# Interface mutations in a nanobody against a heptose bisphosphate phosphatase

The target was D-glycero-beta-D-manno-heptose-1,7-bisphosphate 7-phosphatase from *Mesorhizobium japonicum*. The site consisted mainly of loops, in which acidic side chains lay beside hydrophobic ones.

Target sequence: MADKTGTPHPLTEPGVWIERIGGRVFPPHLPALFLDRDGTINVDTDYPSDPAEIVLRPQMLPAIATANRAGIPVVVVTNQSGIARGYFGWSAFAAVNGRVLELLREEGVFVDMVLACAYHEAGVGPLAIPDHPMRKPNPGMLVEAGKRLALDLQRSLIVGDKLADMQAGKRAGLAQGWLVDGEAAVQPGFAIRPLRDSSELGDLLAAIETLGRDNRS

Starting nanobody sequence: QVQLVESGGALVQPGGSLRLSCAASGFTVSTAFMRWYRQAPGKEREWVAGISRRDGRTSYEDSVKGRFTISRDDARNTVYLQMNSLKPEDTAVYYCAAIIIIENFSWSSYRYWGQGTQVTVSS

Structure prediction before any mutation:
Amino acid sequence: MADKTGTPHPLTEPGVWIERIGGRVFPPHLPALFLDRDGTINVDTDYPSDPAEIVLRPQMLPAIATANRAGIPVVVVTNQSGIARGYFGWSAFAAVNGRVLELLREEGVFVDMVLACAYHEAGVGPLAIPDHPMRKPNPGMLVEAGKRLALDLQRSLIVGDKLADMQAGKRAGLAQGWLVDGEAAVQPGFAIRPLRDSSELGDLLAAIETLGRDNRS
Amino acid sequence: QVQLVESGGALVQPGGSLRLSCAASGFTVSTAFMRWYRQAPGKEREWVAGISRRDGRTSYEDSVKGRFTISRDDARNTVYLQMNSLKPEDTAVYYCAAIIIIENFSWSSYRYWGQGTQVTVSS
């Protein structure tokens, strides 16, 4: 199904959307900032399918801006089980996704890639696939972004509002995750940092800046 | 204190109609994202319909589109679900939910549930 402009949806398979945003070109081996969408970039309003419902979370704007200035790819990875469940389709996802990107642009920030996985065991029809490799907490979307942008996943960061985001990051080999309104935790090879206030946001911004400086030296 | 009280659930024949109500207190319905969910025996609670805050834009899951209508009466602080052309598959406990954004540092959303009302569609 095409979007409003008649362009086919960027589906690599029925339940996976992979879309490159803008035209930035990156050298290989950069780290990335991975972001969940609902509850991280925008307020989670439970299966948002109407663009008018999108409200950005202001605290993520500085993180995206910092990554943008540092030349670090910003990659959105989002589970969209509402599609498998029959709540809405890829056209509604496209409209909401377009609205998120529009709002970010109005704030002077941008992302470089969007990946979405619609598969879910509670779905109907061909998208009713349990534990699909692309669905978080499985790392498939992060690994795929890493392949397409030639990323250094081991230096990359993920920010999300659910433990599934942290597990996807860990399984993809990332160094650390930042959990919105979460608690600090340490697992073998992977640290979970909280993101609950302006001080912790400052720590995230510093981590992103450090990744940018390491690339230029 | 946020409260949501559903009413209107009943036994109806296939093809019949039913109107559910969700009376809200502790907040103004026009400032929240209001949702209807349903839960059939042995299944997860599933989203059915929503009405967005302020401008009242509506959305529906595919199987109820064209048959169900969500609406809001700001004067009564109440949300409705008009259900037409009911099918046995619509049998479930129906829940009203409110999603309220708190504009603090996190800009978090909080979900509140009613107790549910039983709808049974059987011949």

All structures and effects on binding were computed rather than measured. Residues were numbered sequentially along each chain, not by an antibody scheme. Each mutant was made from, and compared with, the best design so far, termed the template.

## Ser52→His, Arg57→Ser, Phe105→Trp and Ser106→Leu

Predicted affinity was lower than for the starting design, which remained the template. There, CDR2 Ser52 grazed target Glu53 and binder Arg57 paired with target Asp50. In CDR3, Phe105 lay against the target patch around Arg196, and Ser106 hydrogen-bonded to target Asp181. The mutant could not be placed reliably, and no single mutation could be blamed.

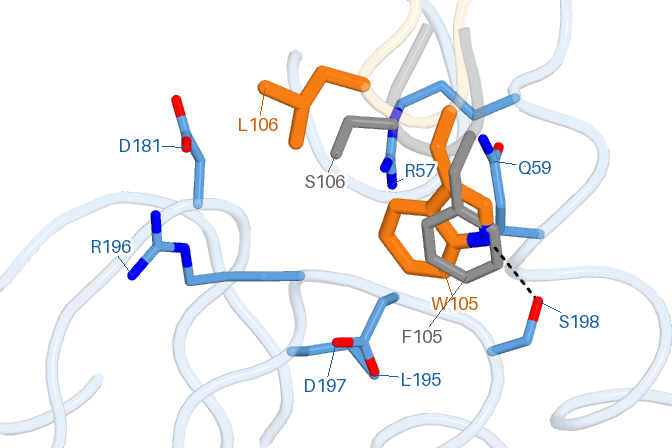
Phe105→Trp and Ser106→Leu (old side chains gray, new ones orange) beside target Gln59, Asp181 and Arg196 (blue). The close-ups each come from a single predicted structure, whose polar contacts are dashed; the text follows the consensus of the predictions, so the two can differ.

## Ile102→Glu

This CDR3 mutation lowered predicted affinity. Neither side chain made steady target contact, but binder Phe33 and Arg35 lost contact with target Thr45, and binder Tyr37 lost its hydrogen bond to target Asp46. Adding negative charge near an acidic site may have shifted the interface, at a cost that gains elsewhere did not offset.

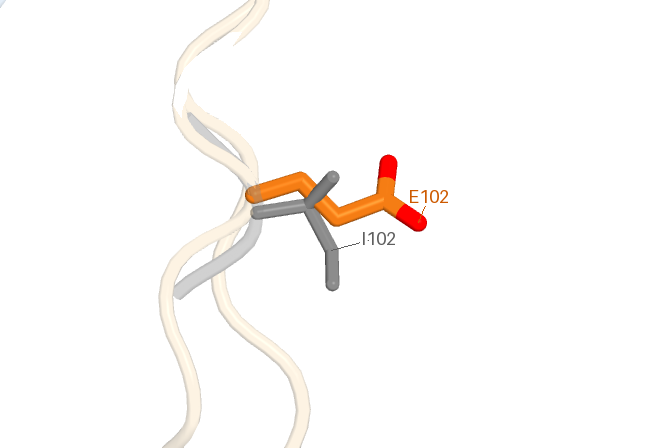
Ile102→Glu, with no target residue near enough to draw.

## Arg35→Thr, Asp55→Tyr, Trp107→Phe and Arg111→Lys

The mutant had far lower predicted affinity and no dependable pose. In the template, Arg35 and Arg111 formed salt bridges with target Glu53 and Asp46, respectively, Trp107 covered target Val55 and Pro58, and Asp55 only brushed target Ala52. Threonine could not supply the salt bridge and phenylalanine offered less surface, although neither effect was isolated.

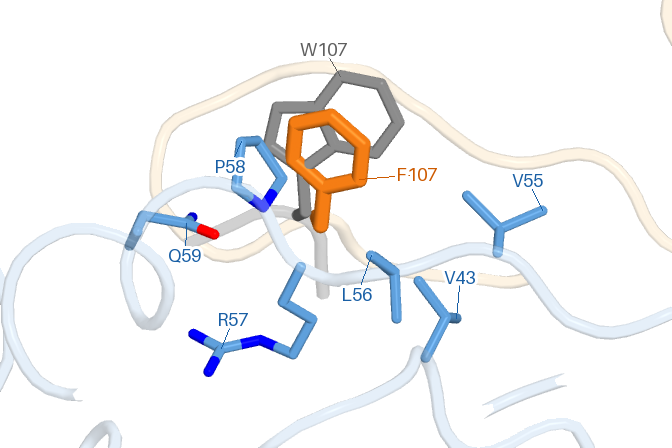
Trp107→Phe beside target Val43, Val55 and Pro58.

## Ser106→Leu

Predicted affinity was far higher, and this mutant became the template. Leucine traded serine's hydrogen bond to target Asp181 for packing against Asp181 and Arg196. Its backbone kept a hydrogen bond to target Arg57 and added one to Gln59. Binder Ser108 also lost its bond to Asp181, suggesting that nonpolar bulk and a well-seated backbone outweighed polar contact with this aspartate.

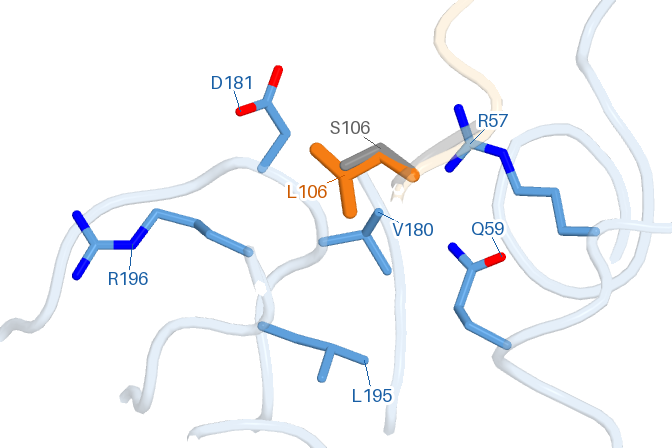
Ser106→Leu among target Arg57, Gln59, Asp181 and Arg196.

## Arg57→Ser

Predicted affinity was essentially unchanged, so the template was kept. Binder Arg57 had formed a salt bridge with target Asp50 and rested on Ala52, whereas serine scarcely reached either. The bridge appeared dispensable, perhaps because binder Ser52 gained a hydrogen bond to target Glu53.

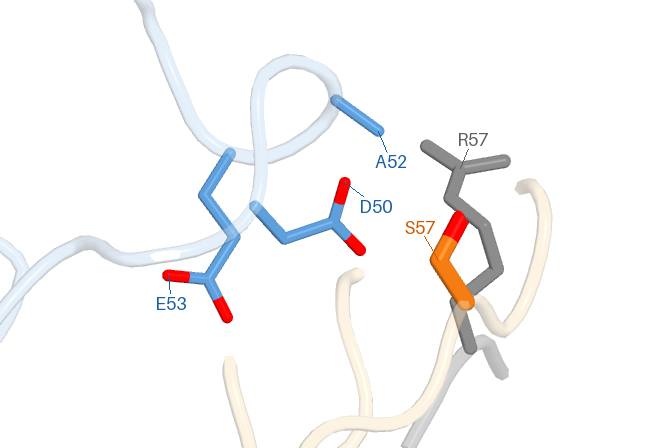
Binder Arg57→Ser near target Asp50, Ala52 and Glu53.

## Phe105→Trp

This mutation left predicted affinity about the same and was not retained. Both rings lay against target Gln59, Arg196, Asp197, Ser198 and Leu201. The patch apparently accommodated either aromatic side chain without rewarding extra size alone.

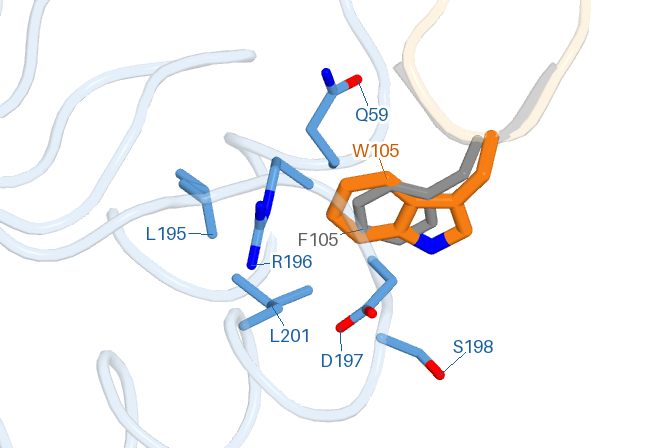
Phe105→Trp against target Gln59, Arg196, Asp197, Ser198 and Leu201.

## Arg111→Lys

Predicted affinity was slightly lower, leaving the template in place. Arginine had formed salt bridges with target Asp44 and Asp46 and hydrogen-bonded to the Asp44 backbone. Lysine, whose charged tip is less broad, engaged only Asp46. Framework Trp47 also lost packing against target Tyr47 and a backbone bond to target Tyr87, which may have contributed.

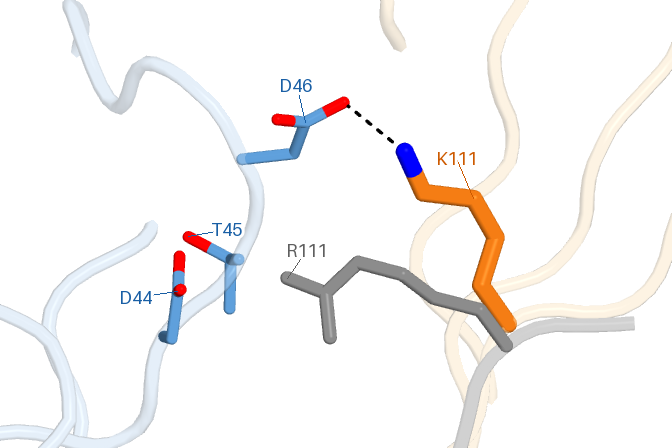
Arg111→Lys opposite target Asp44, Thr45 and Asp46.

## Trp107→Tyr

No appreciable change in predicted affinity followed, and tryptophan was kept. Tyrosine preserved the packing against target Val55 and Pro58 and also touched Val43, consistent with a hydrophobic surface that accepted either ring. Losses elsewhere, including the backbone bond from binder Leu106 to target Gln59, carried no evident net cost.

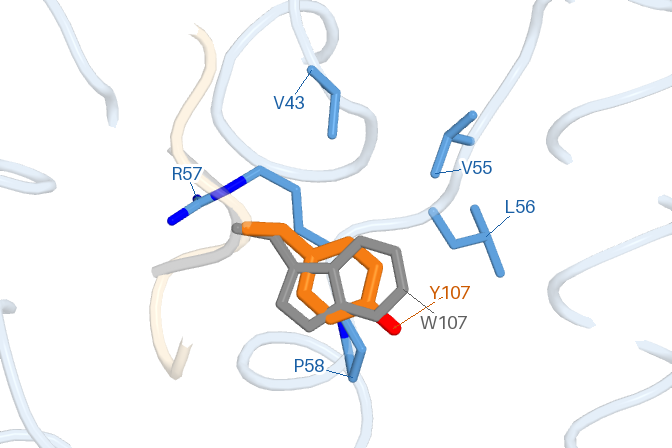
Trp107→Tyr beside target Val43, Val55 and Pro58.

## Ser52→Gly, Arg57→Ser, Phe105→Trp and Arg111→Lys

Together these gave slightly higher predicted affinity, and all four entered the template. Gly52 largely gave up serine's packing against target Glu53, and Ser57 replaced the salt bridge to target Asp50 with a hydrogen bond. Trp105 occupied the same patch as phenylalanine, while Lys111 held target Asp46 but released Asp44.

These contacts did not explain the gain. Because the other three mutations had not helped singly, Gly52 or a combined effect may have been responsible. By similar reasoning, His52 was the likeliest liability in the first mutant, whose other mutations were individually neutral or favorable.

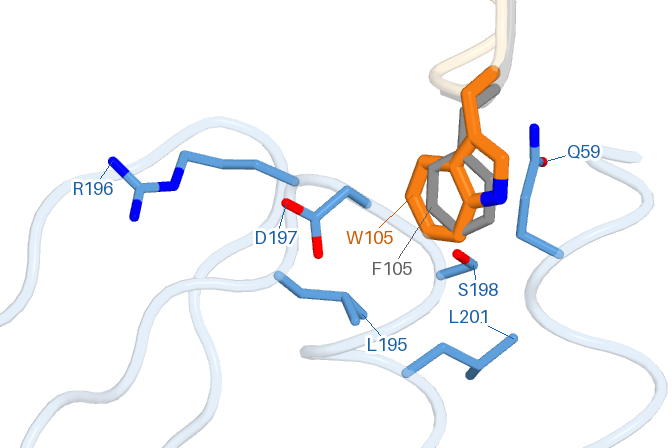
Phe105→Trp with target Gln59, Arg196 and Leu201.

## Arg35→His, Ser59→Gln, Ile99→Ser and Trp107→Ser

Predicted affinity was far lower, and the mutant's placement was uncertain. Binder Ser59 had been peripheral, but Arg35 had bonded to target Thr45 and Glu53, Ile99 had rested on target Thr45 and Asp46, and Trp107 had covered target Val43, Val55 and Pro58. Removing a positive charge and two hydrophobic side chains together plausibly undermined the interface.

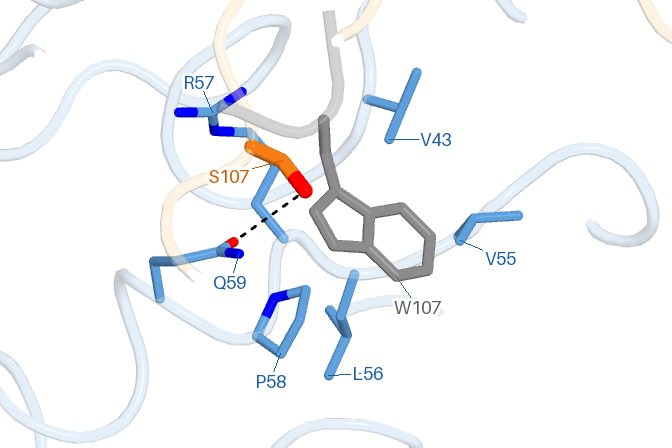
Trp107→Ser near target Val43, Val55 and Pro58.

## Phe33→Glu, Arg53→Phe, Trp105→His and Leu106→Asn

This combination gave far lower predicted affinity, with no reliable model of the complex. Template Phe33 had packed against target Thr45 and Glu53, where glutamate risked charge repulsion. His105 and Asn106 made the positions facing target Arg196 more polar, while Phe53 replaced an arginine that had only skimmed target Val55. Their contributions could not be separated.

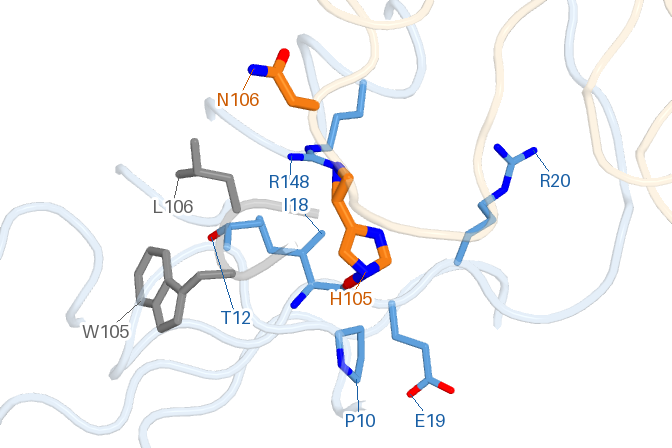
Trp105→His and Leu106→Asn, with the template overlaid on the mutant's pose, near target Ile18, Glu19, Arg20 and Arg148.

## Tyr110→Arg

Predicted affinity was higher, and Arg110 was carried forward. Neither residue at this CDR3 position contacted the target steadily, although binder Trp107 gained packing against target Arg57. The benefit may have come from a loop adjustment or from longer-range attraction to the acidic site.

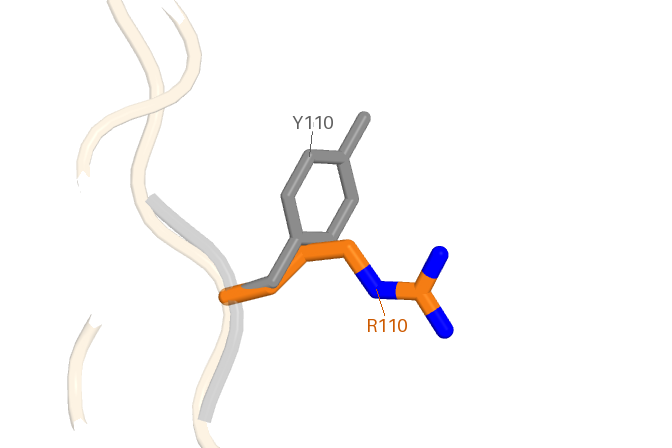
Tyr110→Arg, with no target residue close enough to show.

## Phe33→His, Arg35→His, Trp105→Thr and Ser109→His

The result was far lower predicted affinity and an unresolved binding pose. In the template, CDR1 Phe33 and Arg35 both engaged target Thr45 and Glu53, Trp105 covered the patch around target Arg196, and Ser109 hydrogen-bonded to the backbone of target Asp44. Lost charge, lost aromatic surface or crowding at position 109 could each have contributed.

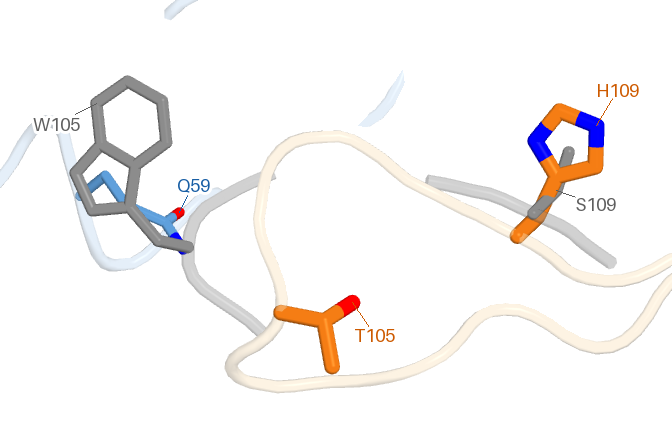
Trp105→Thr and Ser109→His, with the template overlaid on the mutant's pose and target Gln59 drawn.

## Arg53→Phe

On its own, this CDR2 mutation made predicted affinity far lower. Arginine had only grazed target Val55, and phenylalanine found no steady partner. Binder Arg54 gained hydrogen bonds to the target backbone, but Ile99, Ile101 and Trp107 lost packing against target Asp46, Val43 and Arg57, respectively. The penalty therefore seemed indirect, arising from a shifted CDR3 or reduced positive charge.

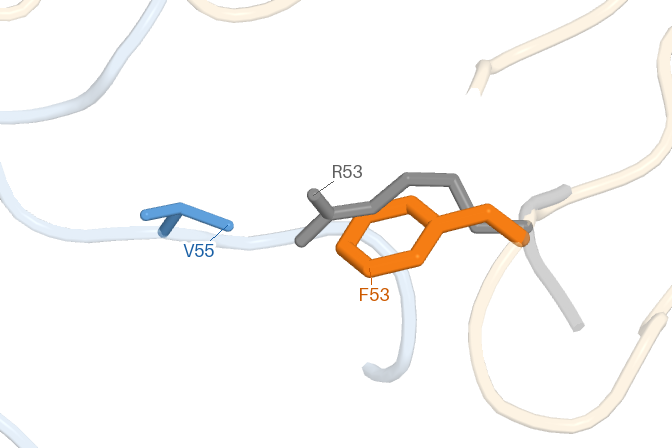
Arg53→Phe near target Val55.

## Gly52→Ser, Ile102→Glu, Trp105→Phe and Lys111→Arg

This mutant's predicted affinity was lower than the template's. Ser52 hydrogen-bonded to target Glu53, Phe105 preserved tryptophan's contacts, and Arg111 regained target Asp44, so the direct contacts did not account for the decline. Glu102 again had no steady partner and was a plausible cause, having been unfavorable alone, although the other mutations also partly reversed an earlier favorable combination.

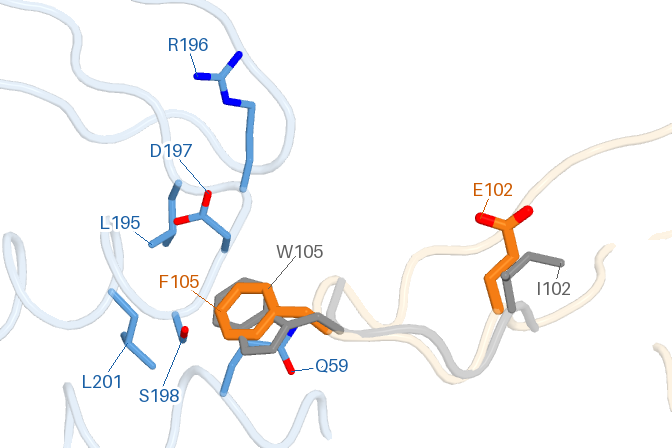
Trp105→Phe and Ile102→Glu, shown with target Gln59, Arg196 and Asp197.

## Lys111→Tyr

Tyrosine gave lower predicted affinity, and lysine was retained. The ring packed against target Asp46 but could not replace the salt bridge, and binder Ile99 lost contact with the same aspartate. Alongside the small difference between arginine and lysine, this suggested that positive charge mattered more here than bulk.

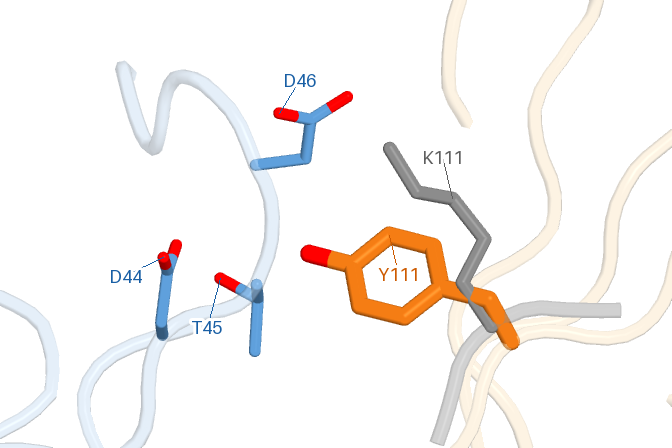
Lys111→Tyr opposite target Asp44, Thr45 and Asp46.

## The final design and the target's preferences

The best design carried Ser52→Gly, Arg57→Ser, Phe105→Trp, Ser106→Leu, Tyr110→Arg and Arg111→Lys. Its predicted affinity was far higher than that of the starting nanobody, and its interface was modelled with confidence.

Final nanobody sequence: QVQLVESGGALVQPGGSLRLSCAASGFTVSTAFMRWYRQAPGKEREWVAGIGRRDGSTSYEDSVKGRFTISRDDARNTVYLQMNSLKPEDTAVYYCAAIIIIENWLWSSRKYWGQGTQVTVSS

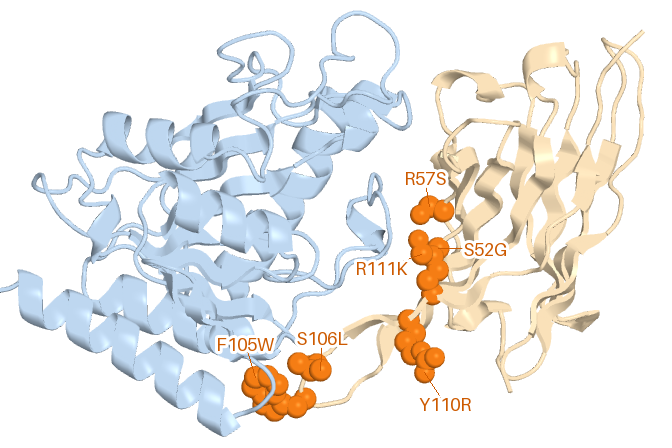
The final complex, with the target pale blue, the binder pale orange and side chains that differ from the start as orange spheres.

The predictions favored a hydrophobic stretch in CDR3. Leucine at 106, against target Asp181 and Arg196, gave the largest gain. It was flanked by phenylalanine or tryptophan at 105, on the target's Gln59 and Arg196 patch, and by tryptophan or tyrosine at 107, over target Val55 and Pro58.

They also favored positive charge toward the acidic loops, with lysine or arginine at 111 for target Asp46, and arginine at 53 and 110 despite little direct contact. Binder Phe33, Arg35, Ile99 and Ser109 held the target's Asp44–Asp46 segment and Glu53, although they were changed only in combinations. Framework contacts around target Tyr87 went untested. Small residues appeared to suit binder position 52, and position 57 did not need a salt bridge.

The predictions argued against glutamate at 102, phenylalanine at 53 and tyrosine at 111, and against combinations that removed Arg35 or put small or polar side chains in place of the hydrophobic ones at 105–107.